User: An aspartate sits in a loop rich in glycine and serine on my target, a Streptomyces peptidoglycan-binding protein. How does my minibinder meet it?

Target: MGVVQSPAHASVAQGSVYGSGTVTDDWGDEGPLSTTKNRHNSVVGLWQGVLIADGYLPASGLDCDFGPNTRAATIAWQSDRGLKADGEVGPQSFGRADNNLFWNGSEIRYNGSNSDLGSMYRNSAGRWYIAGSSSIVYVSYTDDSLCD

Starting binder: SLSPETQAEIRRILRRLRRLRRRARSGASSSAEFAEIAEEAKKLQPKMSAKQLMLLFLLERKLRKASGIARVTARIVEDMIEIVEVLLAANRR

Predicted complex (target, then binder):
């Protein structure tokens, strides 16, 4: 049983998205992401995928950079869900989004209103990744490999 | 990058979606063709980056949802077209 959450074990400090157990609470310690905090990385790419799946961001917005368009889409996403619509993606926004995660028997998916996001995976250490054709891409705070 | 064969298949999907956008503007039903394209998209995975695979997954799932809609709007098809265009642009990586 690993540490599931807390500021002392926050995924940002570990440099990557981590989770364990039920997928619907895996993102509870993720972020913050904003135009000024952790602005450019693969976790931003993951969040942009959520926004696209829910219909708030066009596919051209998947660039791993938390710019003004991502901020505006985040505000709309937060507002529609009764969250503080400040355009910053913290534990409250990530913790609301992970309620839509599910395991389909072979992979993790996000059940979005306009589409689903996937295919997503966790390794035995709880580290989240997307499998590319030639390499695994971790959902990292320290690089933008998801958008390579 | 994508193989020339895979690029050709994706460009064929793009042409089909452009035709379906025109049909949607005239109110025509196309449910079966969206499901058919979803199956084709699902088969395209083997030589893609993580970004390309995520975009392809978003496209396939959107096509599946559209196949269950009696009257798909042109806006929904336009969103599919944009995903395909971005998928092709990401090929340069």
């Amino acid at each position: 049983m690993g540490v599931v959450q807390s500021p002392a074990h926050a995924s940002v400090a570990q440099g990557s998205v981590y989770g364990s157990g039920t997928v619907t609470d895996d993102w509870g310690d993720e972020g913050p992401l904003s135009t000024t905090k952790n602005r450019h990385n693969s976790v931003v790419g993951l969040w942009q995928g959520v926004l696209i799946a829910d219909g708030y961001l066009p596919a051209s917005g998947l660039d791993c950079d938390f710019g003004p368009n991502t901020r505006a889409a985040t505000i709309a996403w937060q507002s529609d869900r009764g969250l503080k619509a400040d355009g910053e993606v913290g534990p409250q926004s990530f913790g609301r989004a992970d309620n839509n995660l599910f395991w389909n028997g072979s992979e993790i998916r996000y059940n979005g209103s306009n589409s689903d996001l996937g295919s997503m995976y966790r390794n035995s250490a709880g580290r989240w990744y997307i499998a590319g054709s030639s390499s695994i891409v971790y959902v990292s705070y320290t690089d933008d490999s998801l958008c390579d | 990058s994508l193989s020339p064969e895979t690029q050709a298949e994706i460009r064929r999907i793009l042409r089909r979606l452009r035709r379906l956008r025109r049909r949607a503007r005239s109110g025509a039903s196309s449910s079966a063709e969206f499901a058919e394209i979803a199956e084709e998209a699902k088969k395209l995975q083997p030589k893609m980056s993580a970004k390309q695979l995520m975009l392809l997954f978003l496209l396939e799932r959107k096509l599946r949802k559209a196949s269950g809609i009696a009257r798909v709007t042109a806006r929904i098809v336009e969103d599919m077209i944009e995903i395909v265009e971005v998928l092709l642009a990401a090929n340069r990586r």

Model: The structures and binding outcomes here all come from computation, not measurement. The binder's third helix lies along that loop, around target Asp116, while its fourth helix rests on target Pro58, Ala59 and Ser60. Each step mutates the parent, meaning the best design so far. Mutated residues always belong to the binder, and the partners they touch belong to the target.

User: Binder Lys51 touches target Leu62 and Cys147 and hydrogen-bonds to the Leu62 and Leu146 backbones, while Arg93 grazes Asp148. I'm worried K51V with R93M might wreck binding. Should I be?

Model: Yes, binding is predicted to worsen sharply, and the binder can no longer be placed reliably. Losing the well-connected lysine is the likelier cause, though the two mutations aren't separated.

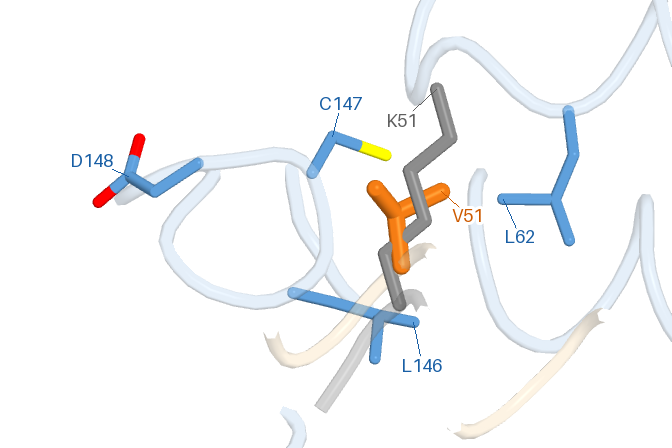
K51V is shown with the old side chain gray, the new one orange, and target Leu62, Leu146, Cys147 and Asp148 blue. In every panel, a dashed line is a polar contact in that particular model; the discussion ignores those that don't recur across predictions.

User: Binder Leu53 rests on target Gly132. Lys65 forms a salt bridge with Asp116, bonds to the Gly112 backbone and lies against Asn114 and Ser115. Does the variant with L53K and K65P hold on more tightly?

Model: Seemingly not; its predicted grip loosens greatly. Lys53 still meets Gly132, but Pro65 makes no lasting contact. Proline removes the salt bridge and may distort the helix, although L53K could share the blame.

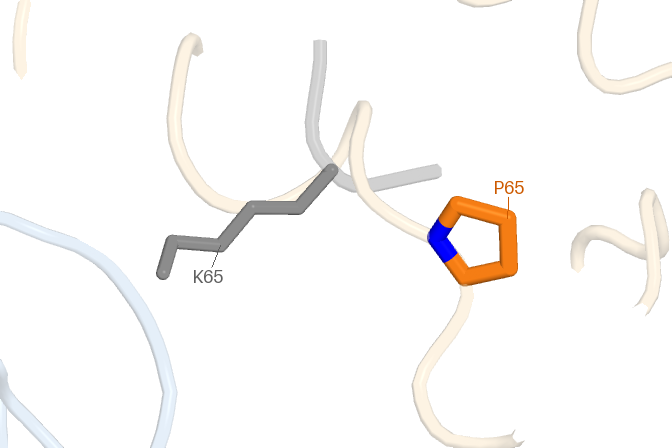
K65P is shown with the old binder laid onto the new pose.

User: Binder Glu82 sits against target Pro58 and Ala59, hydrogen-bonding to the Ala59 and Ser60 backbones and the Ser60 side chain. Does E82Y hurt binding?

Model: Yes, it badly hurts predicted binding. Tyr82 reaches only Ser60, and the third helix loses hydrogen bonds to target Gly112 and Ser115. A carboxylate probably suits this stretch of backbone in a way a bulky phenol cannot.

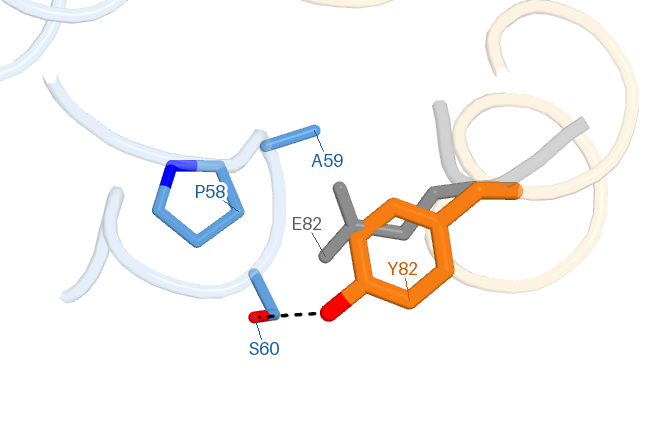
E82Y is shown beside target Pro58, Ala59 and Ser60.

User: I need a binder at least as good as the parent. Its Phe57 covers target Arg109, Asp116, Leu117 and Gly118. Does F57W clear that bar?

Model: No, it is predicted to fall far short. Trp57 keeps only Gly118, and binder Lys62 and Lys65 lose contacts with target Ser115. The larger ring may fit poorly and shift the helix off the loop.

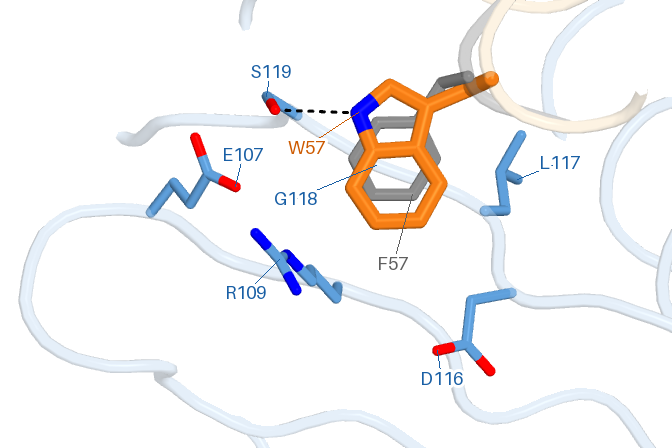
F57W is shown with target Glu107, Arg109 and Asp116 through Ser119.

User: K65R replaces the lysine that engages target Gly112, Asn114, Ser115 and Asp116. Should I worry about binding?

Model: No, the mutation is expected to enhance it, and this variant becomes the parent. Arg65 keeps those contacts and adds hydrogen bonds to target Asn111 and the Ser113 backbone. Its broad guanidinium group can probably satisfy more of the loop's oxygens at once than lysine's amine can.

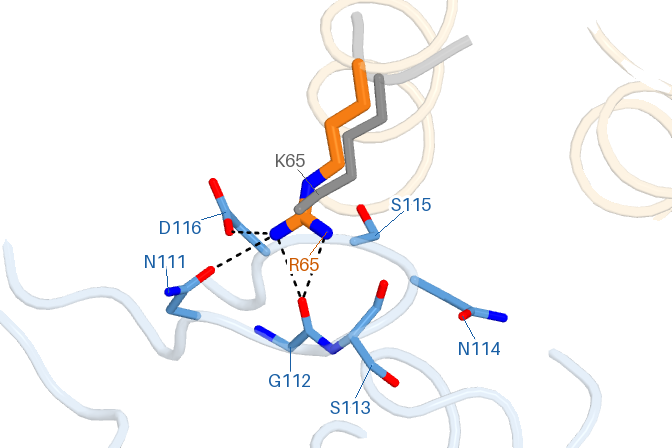
K65R is shown against target Asn111 through Asp116.

User: Binder Lys62 hydrogen-bonds through its backbone to target Ser115. Does the K62H variant grip more tightly?

Model: Seemingly not; its modelled grip loosens. His62 keeps that bond and also leans on Ser115, so the contacts don't explain the decline.

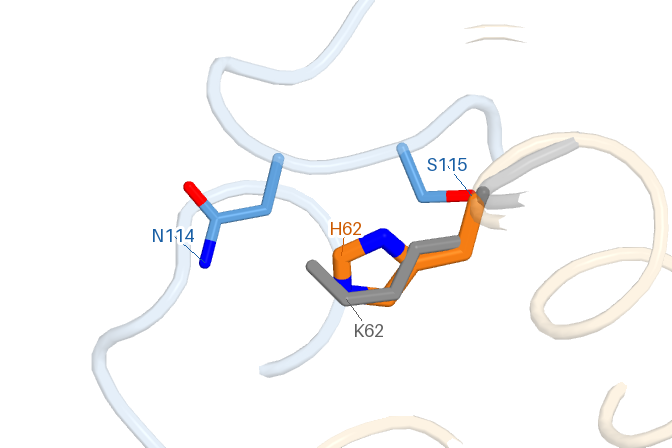
K62H is shown near target Asn114 and Ser115.

User: In this parent, Phe57 lies over target Arg109 and Asp116 through Ser119. Does F57K hurt binding?

Model: No, predicted binding is essentially unchanged, and the parent stays. Lys57 touches Gly118 and forms a salt bridge with target Glu107, though it also nears the positive Arg109. The new ion pair may offset the lost ring packing.

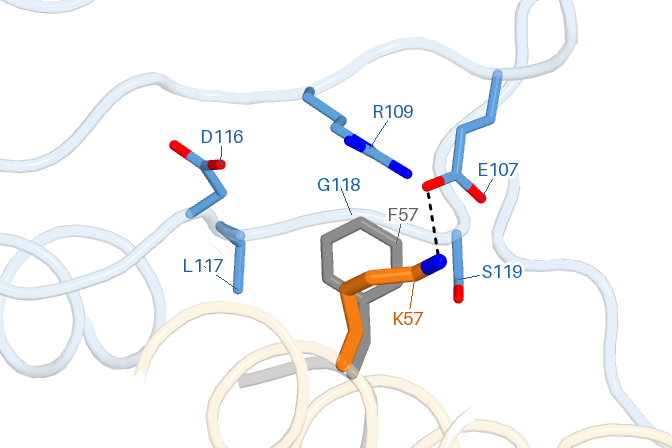
F57K is shown with target Glu107, Arg109 and Asp116 through Ser119.

User: Binder Ala50 nestles against target Ile130 and Val137. Is A50W at least as good as the parent?

Model: No, it falls far short in the predictions, which give no trustworthy bound arrangement. A large, rigid indole probably cannot fit where the methyl group sits.

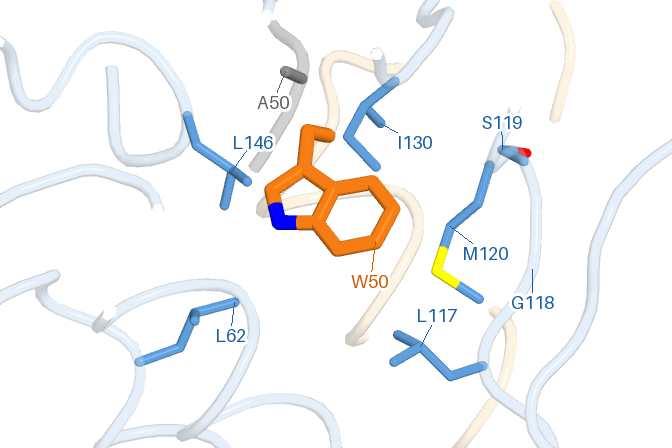
A50W is shown with target residues including Leu62, Leu117, Ile130 and Leu146.

User: Binder Pro46 and Lys47, ending the second helix, only brush target Ser133. I'm worried P46I with K47I might wreck binding. Should I be?

Model: Yes, binding is predicted to be much worse. Both isoleucines still just skim Ser133, with Ile47 also near Ser134, yet distant binder Glu82 loses its hold on target Pro58 and Ala59. Adjacent branched side chains might reshape the turn and tilt the binder, but neither can be singled out.

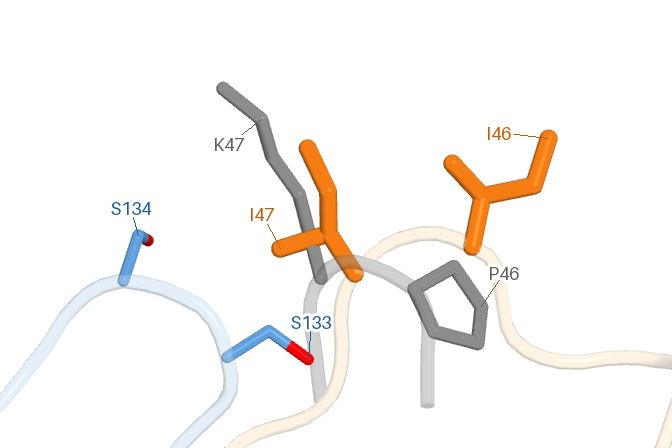
P46I and K47I are shown near target Ser133 and Ser134.

User: Binder Arg61 forms a salt bridge with target Asp116 but lies near Arg109, and Ile76 has no regular partner. Does the variant with R61A and I76Q hold on more tightly?

Model: Seemingly not; its computed grip stays similar, and neither mutation is kept. Ala61 still touches Asp116, while Gln76 stays out of contact. Relief from Arg109's repulsion may balance the lost salt bridge.

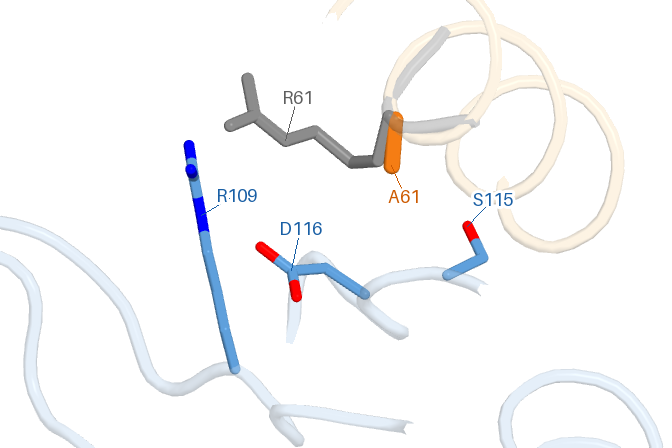
R61A is shown with target Arg109, Ser115 and Asp116.

User: Binder Phe57 covers target Arg109 and Asp116 through Ser119, while Arg65 engages Asn111 through Asp116. Do F57D and R65Y together hurt binding?

Model: Yes, predicted binding suffers severely. Asp57 touches Gly118 and hydrogen-bonds to Ser119, but Tyr65 finds no stable partner. Losing the arginine's network is a plausible cause, as is placing a negative charge near target Asp116; this step cannot tell them apart.

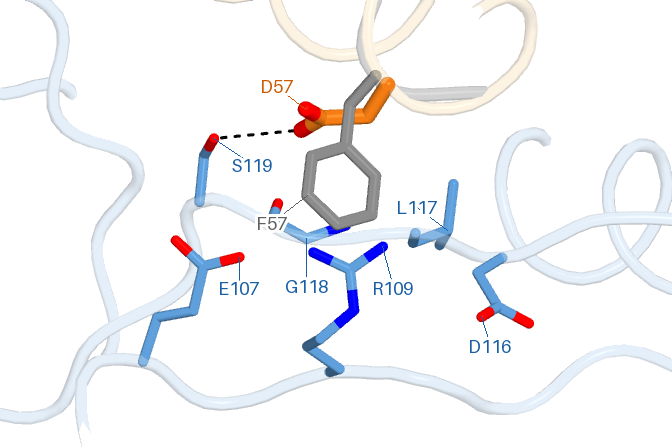
F57D is shown with target Glu107, Arg109 and Asp116 through Ser119.

User: A50R replaces the alanine against target Ile130 and Val137. Does it clear the bar the parent sets?

Model: Yes, it is predicted to match the parent, though it isn't carried forward. Arg50 gives up Ile130 but touches Val137 and Leu146, bonds to the Ser145 backbone and forms a salt bridge with Asp148. Size alone therefore doesn't explain tryptophan's result; a flexible chain can apparently bend toward polar partners.

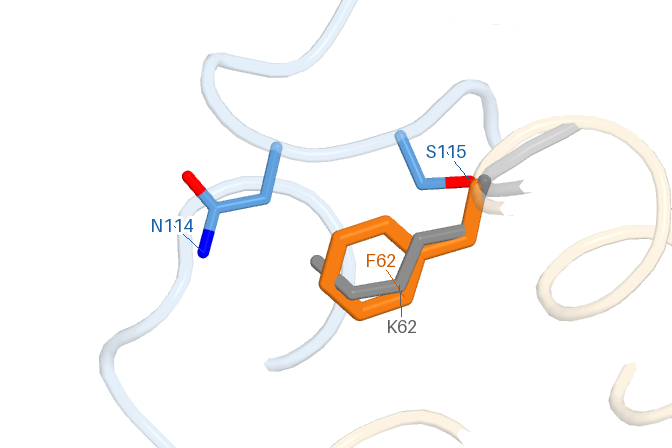
K62F is shown near target Asn114 and Ser115.

User: Before going on, there is a step that comes just ahead of A50R, from the same parent. Binder Lys62 has its backbone bond to target Ser115, and Ala74 has no lasting contact. Should I worry about K62F with A74D?

Model: Yes, binding is predicted to worsen. Phe62 keeps the bond and rests on Asn114 and Ser115, and Asp74 stays unengaged, but binder Glu82 loses its bonds to the target Ala59 and Ser60 backbones. Together with K62H, this hints that rings suit position 62 poorly, though A74D may contribute. As with A50R, the parent stays.

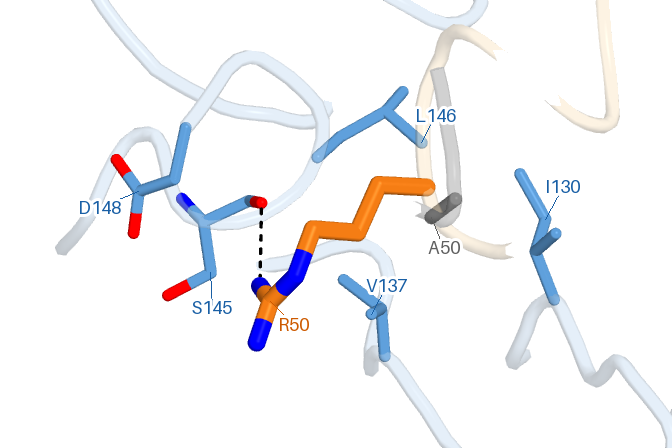
A50R is shown with target Ile130, Val137, Ser145, Leu146 and Asp148.

User: Binder Leu55 presses against target Ala59 and Leu62. Does the L55V variant hold on more tightly?

Model: Seemingly not; its predicted grip is far looser. Val55 keeps Ala59 but misses Leu62, and binder Met54 loses target Ile130. Valine is probably too short for this hydrophobic patch, and it also favors helices less than leucine does.

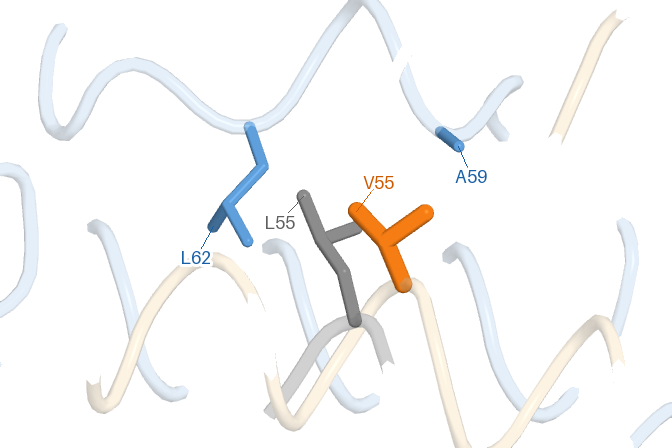
L55V is shown beside target Ala59 and Leu62.

User: Binder Pro46 grazes target Ser133, and Met48, in the following loop, hydrogen-bonds to it through the backbone. Do P46G and M48S hurt binding?

Model: No, they are predicted to help, and both join K65R in the parent. Gly46 still only grazes Ser133, Ser48 keeps the backbone bonds, and binder Phe57 gains contact with target Glu107. The local contacts explain little, though the turn may settle more comfortably.

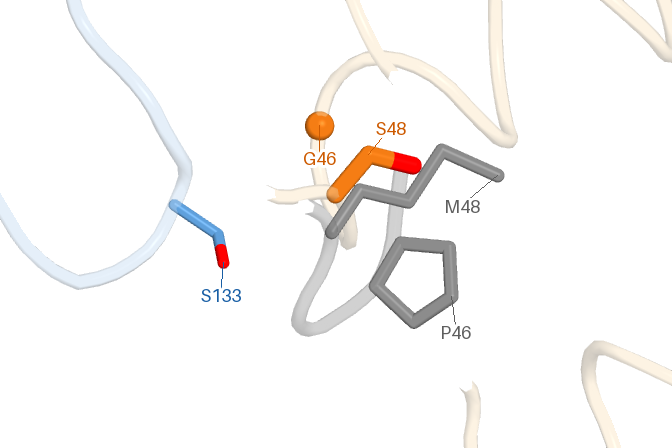
P46G and M48S are shown near target Ser133.

User: Binder Ser48 now makes those backbone bonds to target Ser133. Is S48M at least as good as this parent?

Model: Yes, it matches it in the predictions, and the parent keeps Ser48. Met48 makes the same bonds, as one would expect of a backbone contact. Since restoring methionine costs nothing evident, P46G probably accounts for the preceding gain.

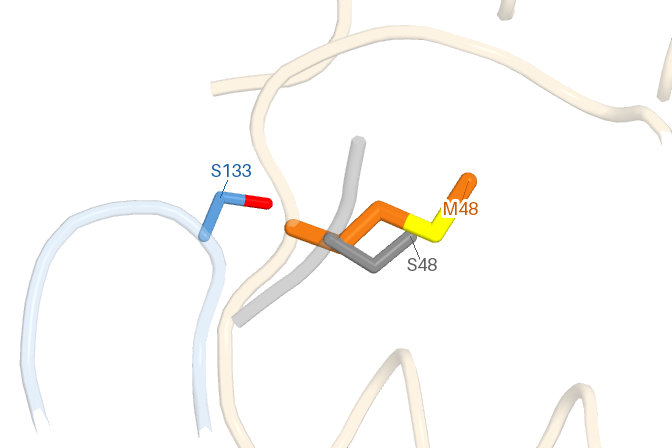
S48M is shown near target Ser133.

User: Which design comes out best, and what does this target want?

Model: The best carries P46G, M48S and K65R. It is predicted to bind better than the start, with a confidently modelled interface.

Final binder: SLSPETQAEIRRILRRLRRLRRRARSGASSSAEFAEIAEEAKKLQGKSSAKQLMLLFLLERKLRRASGIARVTARIVEDMIEIVEVLLAANRR

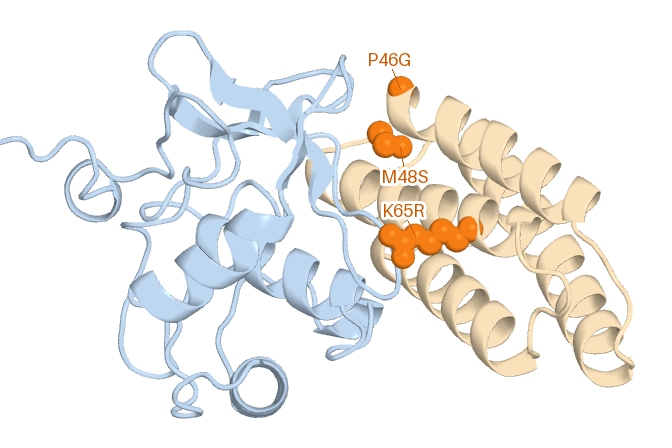
The final complex is shown with the target pale blue, the binder pale orange, and side chains that differ from the start as orange spheres.

The predictions favor a third helix with a hydrophobic center and polar ends. At the center, binder Leu55 needs enough length to reach target Leu62. Binder Met54 and Leu58, both untested, cover the patch formed by target Ile52, Ala53, Leu117, Ile130 and Leu146. At one end, arginine at binder position 65 ties down the target loop from Asn111 to Asp116; at the other, Lys51 seems worth keeping. On the fourth helix, Glu82 supplies a carboxylate for the target backbone at Ala59, and glycine appears to suit binder position 46.

There is some freedom: binder position 48 accepts serine or methionine, 50 alanine or arginine, and 57 phenylalanine or lysine, while the Arg61 salt bridge looks dispensable. The predictions disfavor tryptophan at 50 or 57, valine at 55, tyrosine at 82 and histidine at 62. Evidence from paired mutations also cautions against valine at 51, phenylalanine at 62, proline or tyrosine at 65, aspartate at 57, and isoleucines at 46 and 47.